Side-chain choices in a minibinder against a VOC domain-containing protein

The target was a VOC domain-containing protein, or possibly a single domain of it. Its site combined a helical face rich in charged residues with neighbouring loops and strands bearing hydrophobic side chains.

Target sequence: MQFRVARHTNQINEIRDFYIKVLNFEILGEFKNHNGYDGIFIGKTDLSWHLEFTTTHENINHHFDEDDCLVFYPTTQQEYDEIIERLELHQIKPIKSKNPYWNENGISFLDPDGFVVIVSPLRIK

Starting minibinder, 91 residues: MAEAFRELGAARTAAERDAVFERHLRALFARLKGLKAILRKLPEGSGGAREVERQIEETRGDIRILEDLKHENQYQASSAHIAATGKYPFQ

All structures and binding outcomes were estimated computationally, and none was measured.

In the starting model, the binder's second helix lay against target Gln78 to Glu88, its third ran from target Leu89 towards target Glu30, and its terminal loop reached target Leu28, Phe41 and His50. Each round mutated the parent, meaning the best design so far. Residues belong to the binder unless assigned to the target.

Once p.Tyr88Asp was introduced, predicted binding became neither tighter nor weaker, and the parent stayed. The loop tyrosine had rested against target Glu30 and Phe31, whereas aspartate paired with target Arg4. That salt bridge may have offset the lost packing, although other contacts also shifted.

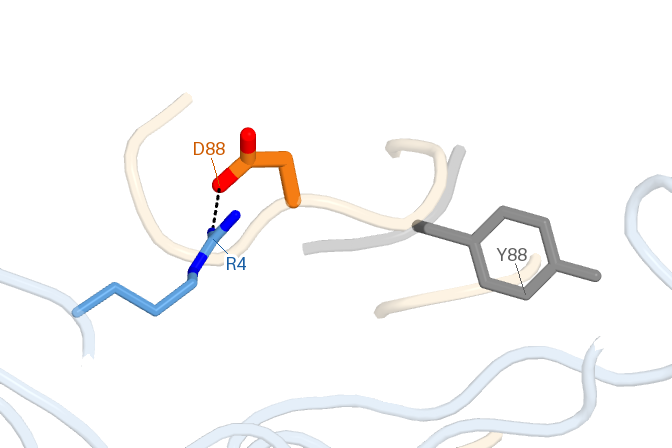
Binder p.Tyr88Asp near target Arg4, with the old side chain gray, the new one orange and target residues blue. Each close-up shows one of several predicted models, with close polar atoms joined by dashes; a bond that most other predictions lack is treated as absent in the text.

As a variant of the parent, p.Phe29Pro was predicted to be a far weaker binder and was dropped. Phenylalanine had lain across target Glu82, Glu85 and Arg86, and the mutant could not be placed reliably. Proline lacks both the aromatic ring and a backbone NH, so it probably disturbed the second helix as well as the packing.

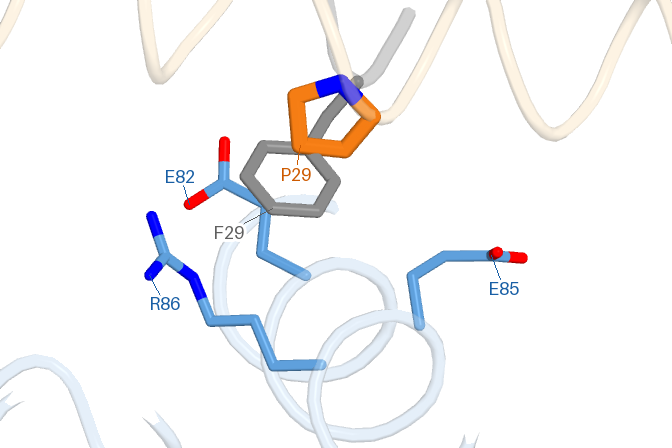
Binder p.Phe29Pro with target Glu82, Glu85 and Arg86.

In the third helix, p.Tyr75Arg left modelled binding as it was and was not kept. Tyrosine had hydrogen-bonded to target Arg16 and touched target Ile27 and Glu30. Arginine still met the isoleucine and formed a salt bridge with the glutamate, but its positive charge near target Arg16 perhaps cancelled the benefit.

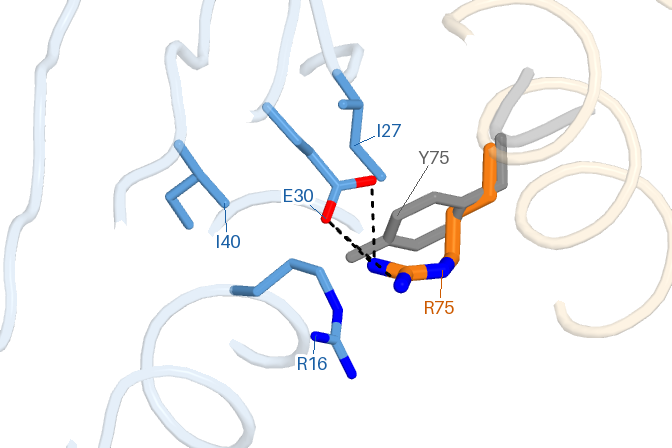
Binder p.Tyr75Arg with target Arg16, Ile27 and Glu30.

The mutation p.Asp68Glu was computed to be binding-neutral and was set aside. Either acid reached target Lys21 from the third helix, suggesting that this salt bridge tolerated the extra length.

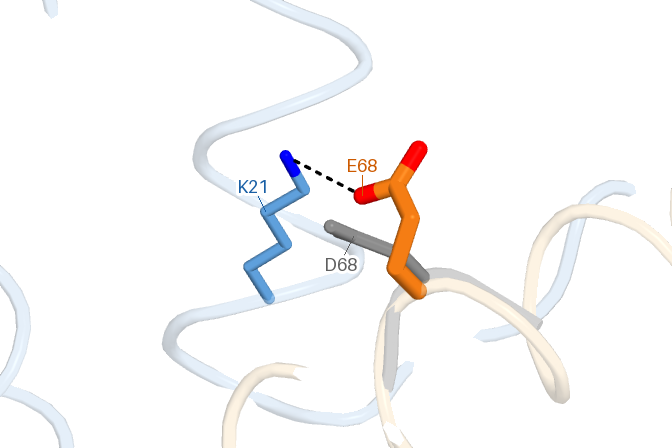
Binder p.Asp68Glu with target Lys21.

The prediction classed p.Tyr88Glu as affinity-neutral, leaving the parent unchanged. Glutamate kept the contact with target Phe31, lost that with target Glu30 and hydrogen-bonded to target His34, apparently an even exchange.

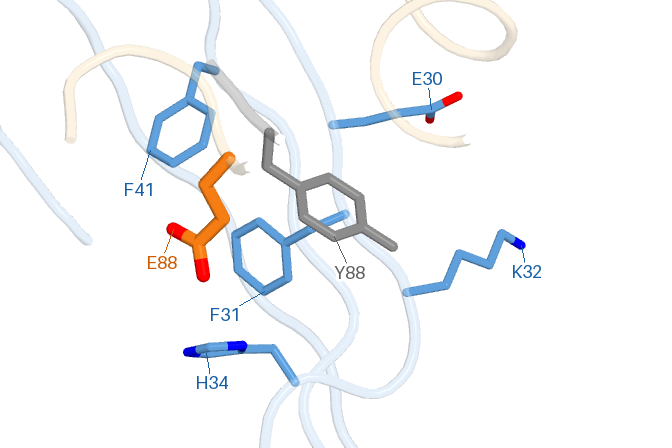
Binder p.Tyr88Glu with target Glu30, Phe31 and His34.

With p.Pro89Leu in the loop, the binder was expected to hold about as tightly, so proline stayed. It had lain against target Leu28 and Gly29, while the replacement only grazed the former, suggesting that this packing contributed little.

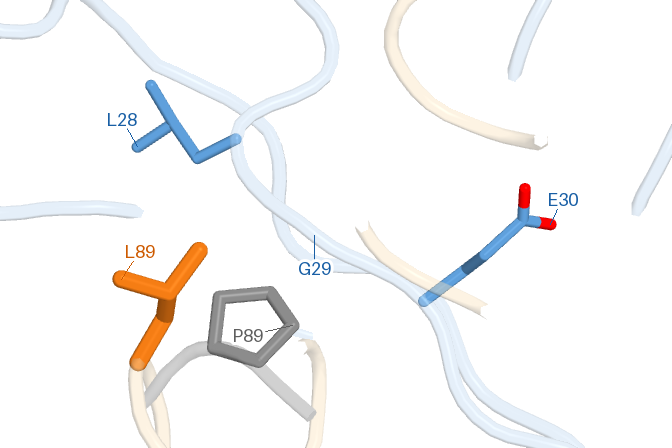
Binder p.Pro89Leu with target Leu28, Gly29 and Glu30.

The p.Gln74Arg variant was a stronger predicted binder and became the parent. Like glutamine, arginine leaned from the third helix onto target Glu26, but it added a hydrogen bond to target Asn24. Its reach and positive charge plausibly suited this polar, acidic loop, outweighing the lost links from Glu67 to target His90 and from Asp68 to target Lys21.

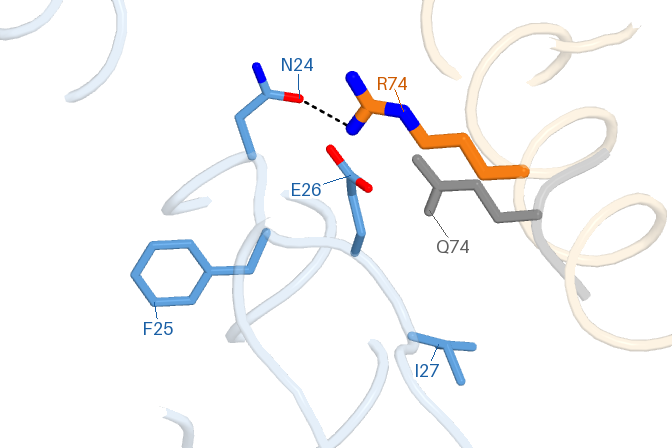
Binder p.Gln74Arg with target Asn24 and Glu26.

In the same helix, p.Arg64Ile strengthened predicted binding and was carried forward. Arginine had only brushed target Leu89, isoleucine made no persistent contact in this round, and some contacts elsewhere disappeared. The contacts therefore did not explain the gain.

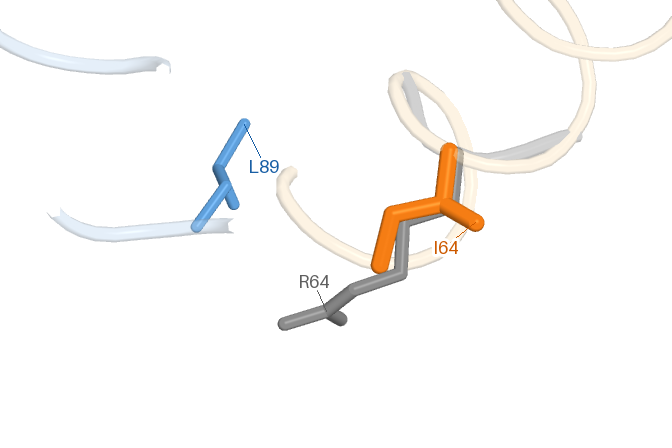
Binder p.Arg64Ile with target Leu89.

The mutation p.Phe29Leu was a predicted loss for binding and was rejected. Leucine still met target Glu82 and Arg86, but neither it nor Leu32 now lay against target Glu85. Charged residues have carbon stems that offer packing surface, and the broader ring probably covered these better.

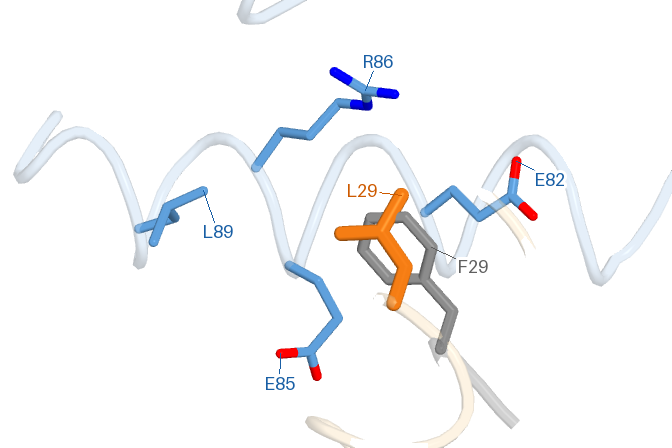
Binder p.Phe29Leu with target Glu82, Glu85 and Arg86.

The p.Arg26Gln mutant was computed to be affinity-neutral and was not retained. Both side chains touched target Gln78 from the second helix, and glutamine added a hydrogen bond to it. Such bonds compete with water, which may be why it brought no clear benefit.

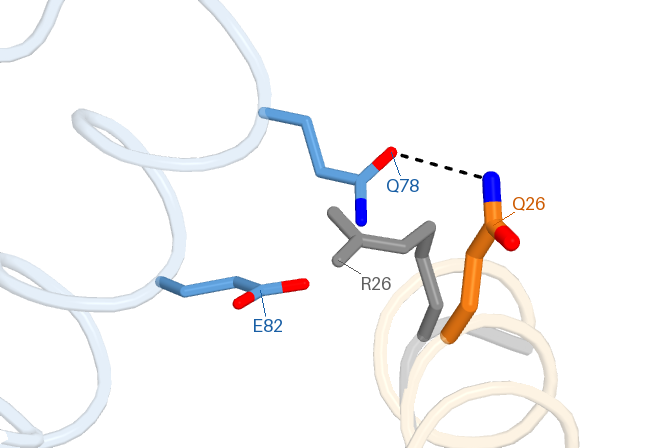
Binder p.Arg26Gln with target Gln78 and Glu82.

Once p.Leu32Val was introduced, modelled binding became tighter, and the variant became the parent. Leucine in the second helix had rested on target Glu85, which the shorter valine scarcely reached. This reduced contact offered no clear reason for the improvement.

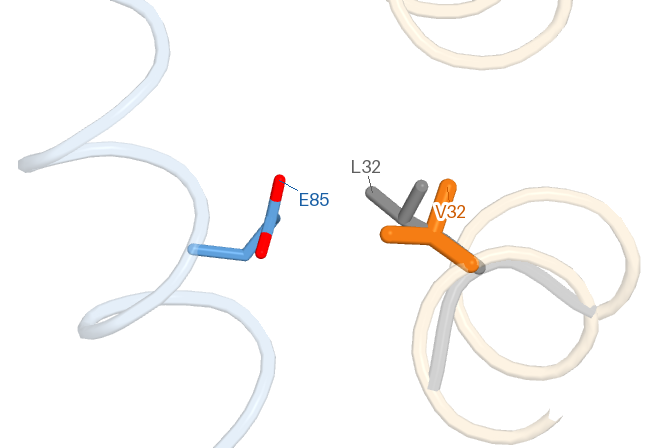
Binder p.Leu32Val with target Glu85.

As a variant of that parent, p.Phe90Ile was predicted to bind about equally well and was not adopted. In this parent's model, phenylalanine lay against target Phe31, His34 and Phe41. Isoleucine sat among target Leu28, Phe41 and His50, with a backbone-to-backbone hydrogen bond to that leucine. An aliphatic hydrophobic group could apparently stand in for the ring.

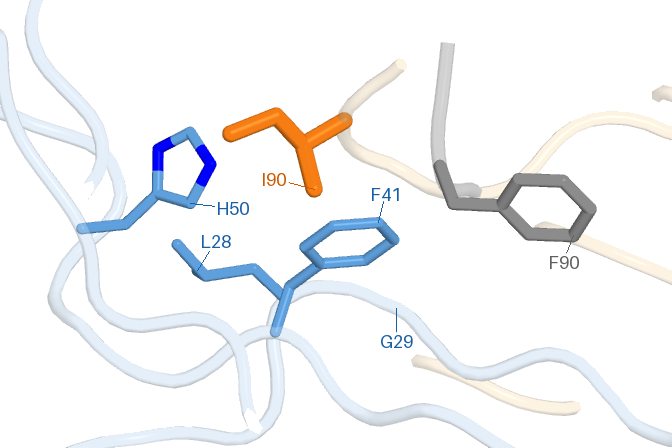
Binder p.Phe90Ile with target Leu28, Phe41 and His50.

Next door, p.Pro89His left computed binding essentially unchanged, and the parent stayed. Proline had touched target Phe41, whereas histidine found no lasting partner, again suggesting a minor role for this position.

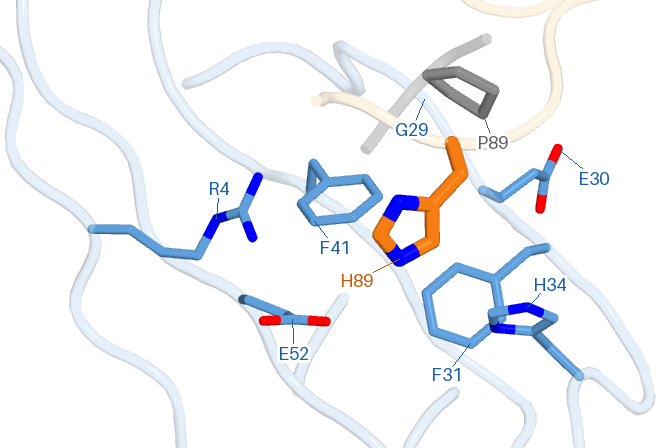
Binder p.Pro89His with target Phe31, His34 and Phe41.

The mutation p.Tyr88Ala was binding-neutral in the prediction and was set aside. Neither side chain held a stable contact with the target here, so removing the ring presumably sacrificed little.

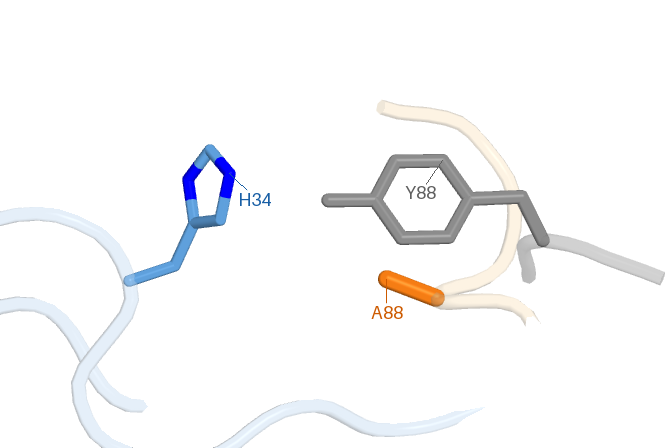
Binder p.Tyr88Ala with target His34.

The prediction classed p.Arg74Asn as affinity-reducing, so arginine remained. Asparagine touched target Glu26 and Ile27 and hydrogen-bonded to the latter's backbone, but lost the bond to target Asn24. Together with the earlier glutamine, this suggested that a neutral amide served less well than a long, positive side chain.

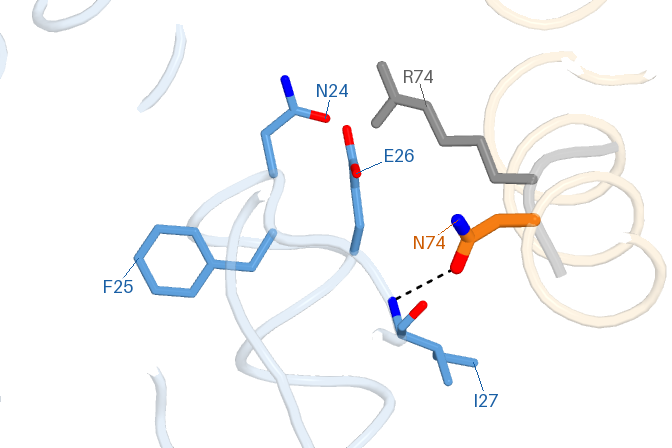
Binder p.Arg74Asn with target Asn24, Glu26 and Ile27.

With p.Ser79Gln in the third helix, the design became a tighter predicted binder and the new parent. Serine had no regular partner, and glutamine only skimmed target Glu30. The benefit may have been indirect, since Arg74 gained a salt bridge to target Glu26, Tyr88 met target Phe41, and Pro89 met target Leu28.

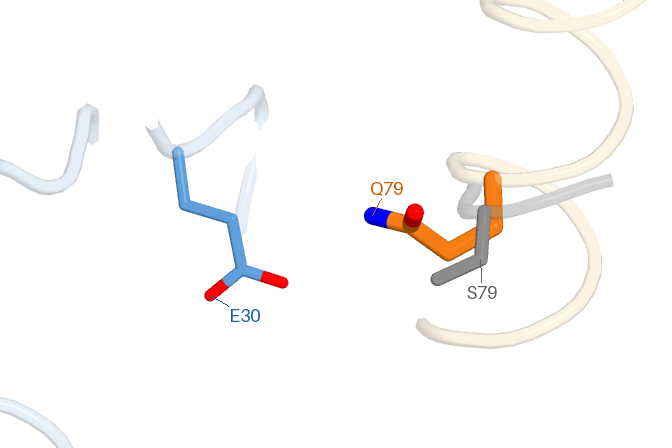
Binder p.Ser79Gln with target Glu30.

The p.Lys36Arg variant was modelled as a weaker binder and was discarded. From the second helix, lysine had bridged target Glu85 and Glu88, while arginine paired only with the former. Arg60 also lost target Glu88, and Ile63 lost target Leu89. The charge was conserved, so the bulkier group probably fitted this network poorly.

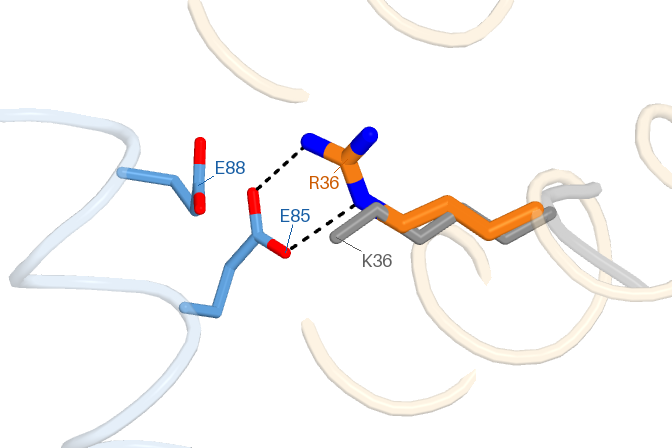
Binder p.Lys36Arg with target Glu85 and Glu88.

In the terminal loop, p.Phe90Glu greatly weakened predicted binding and was rejected. The parent's phenylalanine now nestled among target Leu28, Phe41 and His50, but glutamate gave up that packing and merely grazed target Arg4. Burying a carboxylate on this largely hydrophobic patch would likely have been costly.

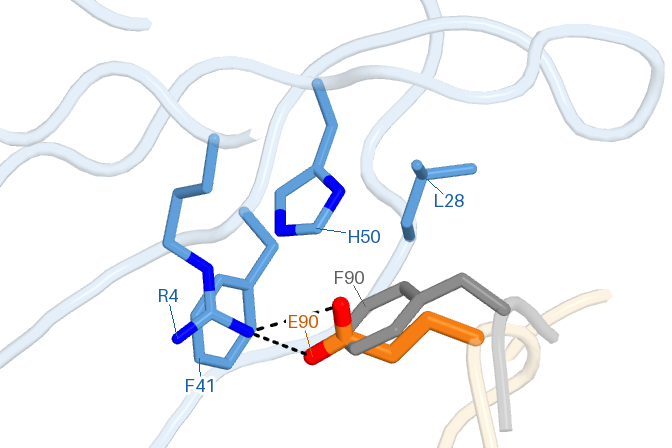
Binder p.Phe90Glu with target Arg4, Leu28, Phe41 and His50.

The mutation p.Phe90Lys was a computed loss for binding and was not kept. Lysine left the same patch and made only glancing contact with target Thr45, while Arg74 lost its salt bridge. New contacts from Tyr88 to target Leu28 and Glu30 may have softened the loss, but neither charge substituted for a hydrophobic side chain.

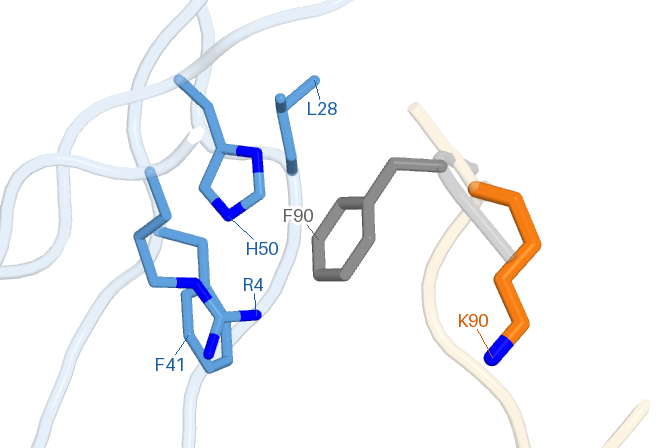
Binder p.Phe90Lys with target Arg4, Leu28, Phe41 and His50.

The best design overall carried p.Leu32Val, p.Arg64Ile, p.Gln74Arg and p.Ser79Gln. It was predicted to bind far better than the start, with a confidently modelled interface.

Final sequence: MAEAFRELGAARTAAERDAVFERHLRALFARVKGLKAILRKLPEGSGGAREVERQIEETRGDIIILEDLKHENRYQASQAHIAATGKYPFQ

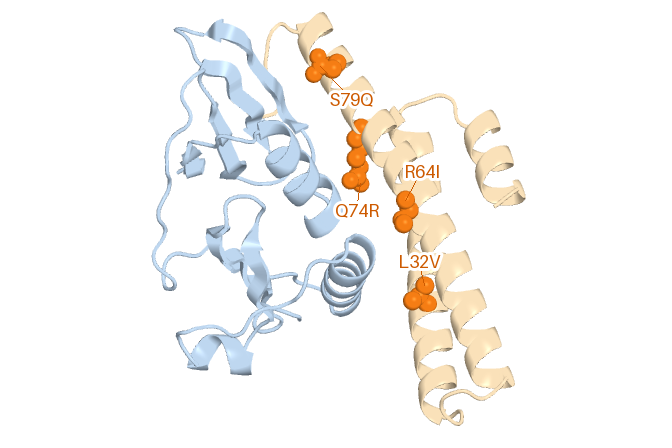
The final complex, with the target pale blue, the binder pale orange and side chains differing from the start as orange spheres.

Against the target's helical face, the predictions favored aromatic Phe29 over leucine and especially proline, and Lys36 over arginine for pairing with target Glu85 and Glu88. Lys33, Arg60 and Glu67 supplied further salt bridges, though they were never varied. Beside target Asn24 and Glu26, long, positive Arg74 was preferred to either amide. On the strands, the patch of target Leu28, Phe41 and His50 called for a hydrophobic residue at binder position 90, with phenylalanine and isoleucine both serving.

The predictions also favored Val32, Ile64 and Gln79 for less certain reasons, although Ile64 did rest on target Leu89 in the final model. Binder positions 26, 68, 75, 88 and 89 tolerated the replacements tried. The choices to avoid, by these predictions, were proline or leucine at 29, arginine at 36, a neutral amide at 74, and a charge of either sign at 90.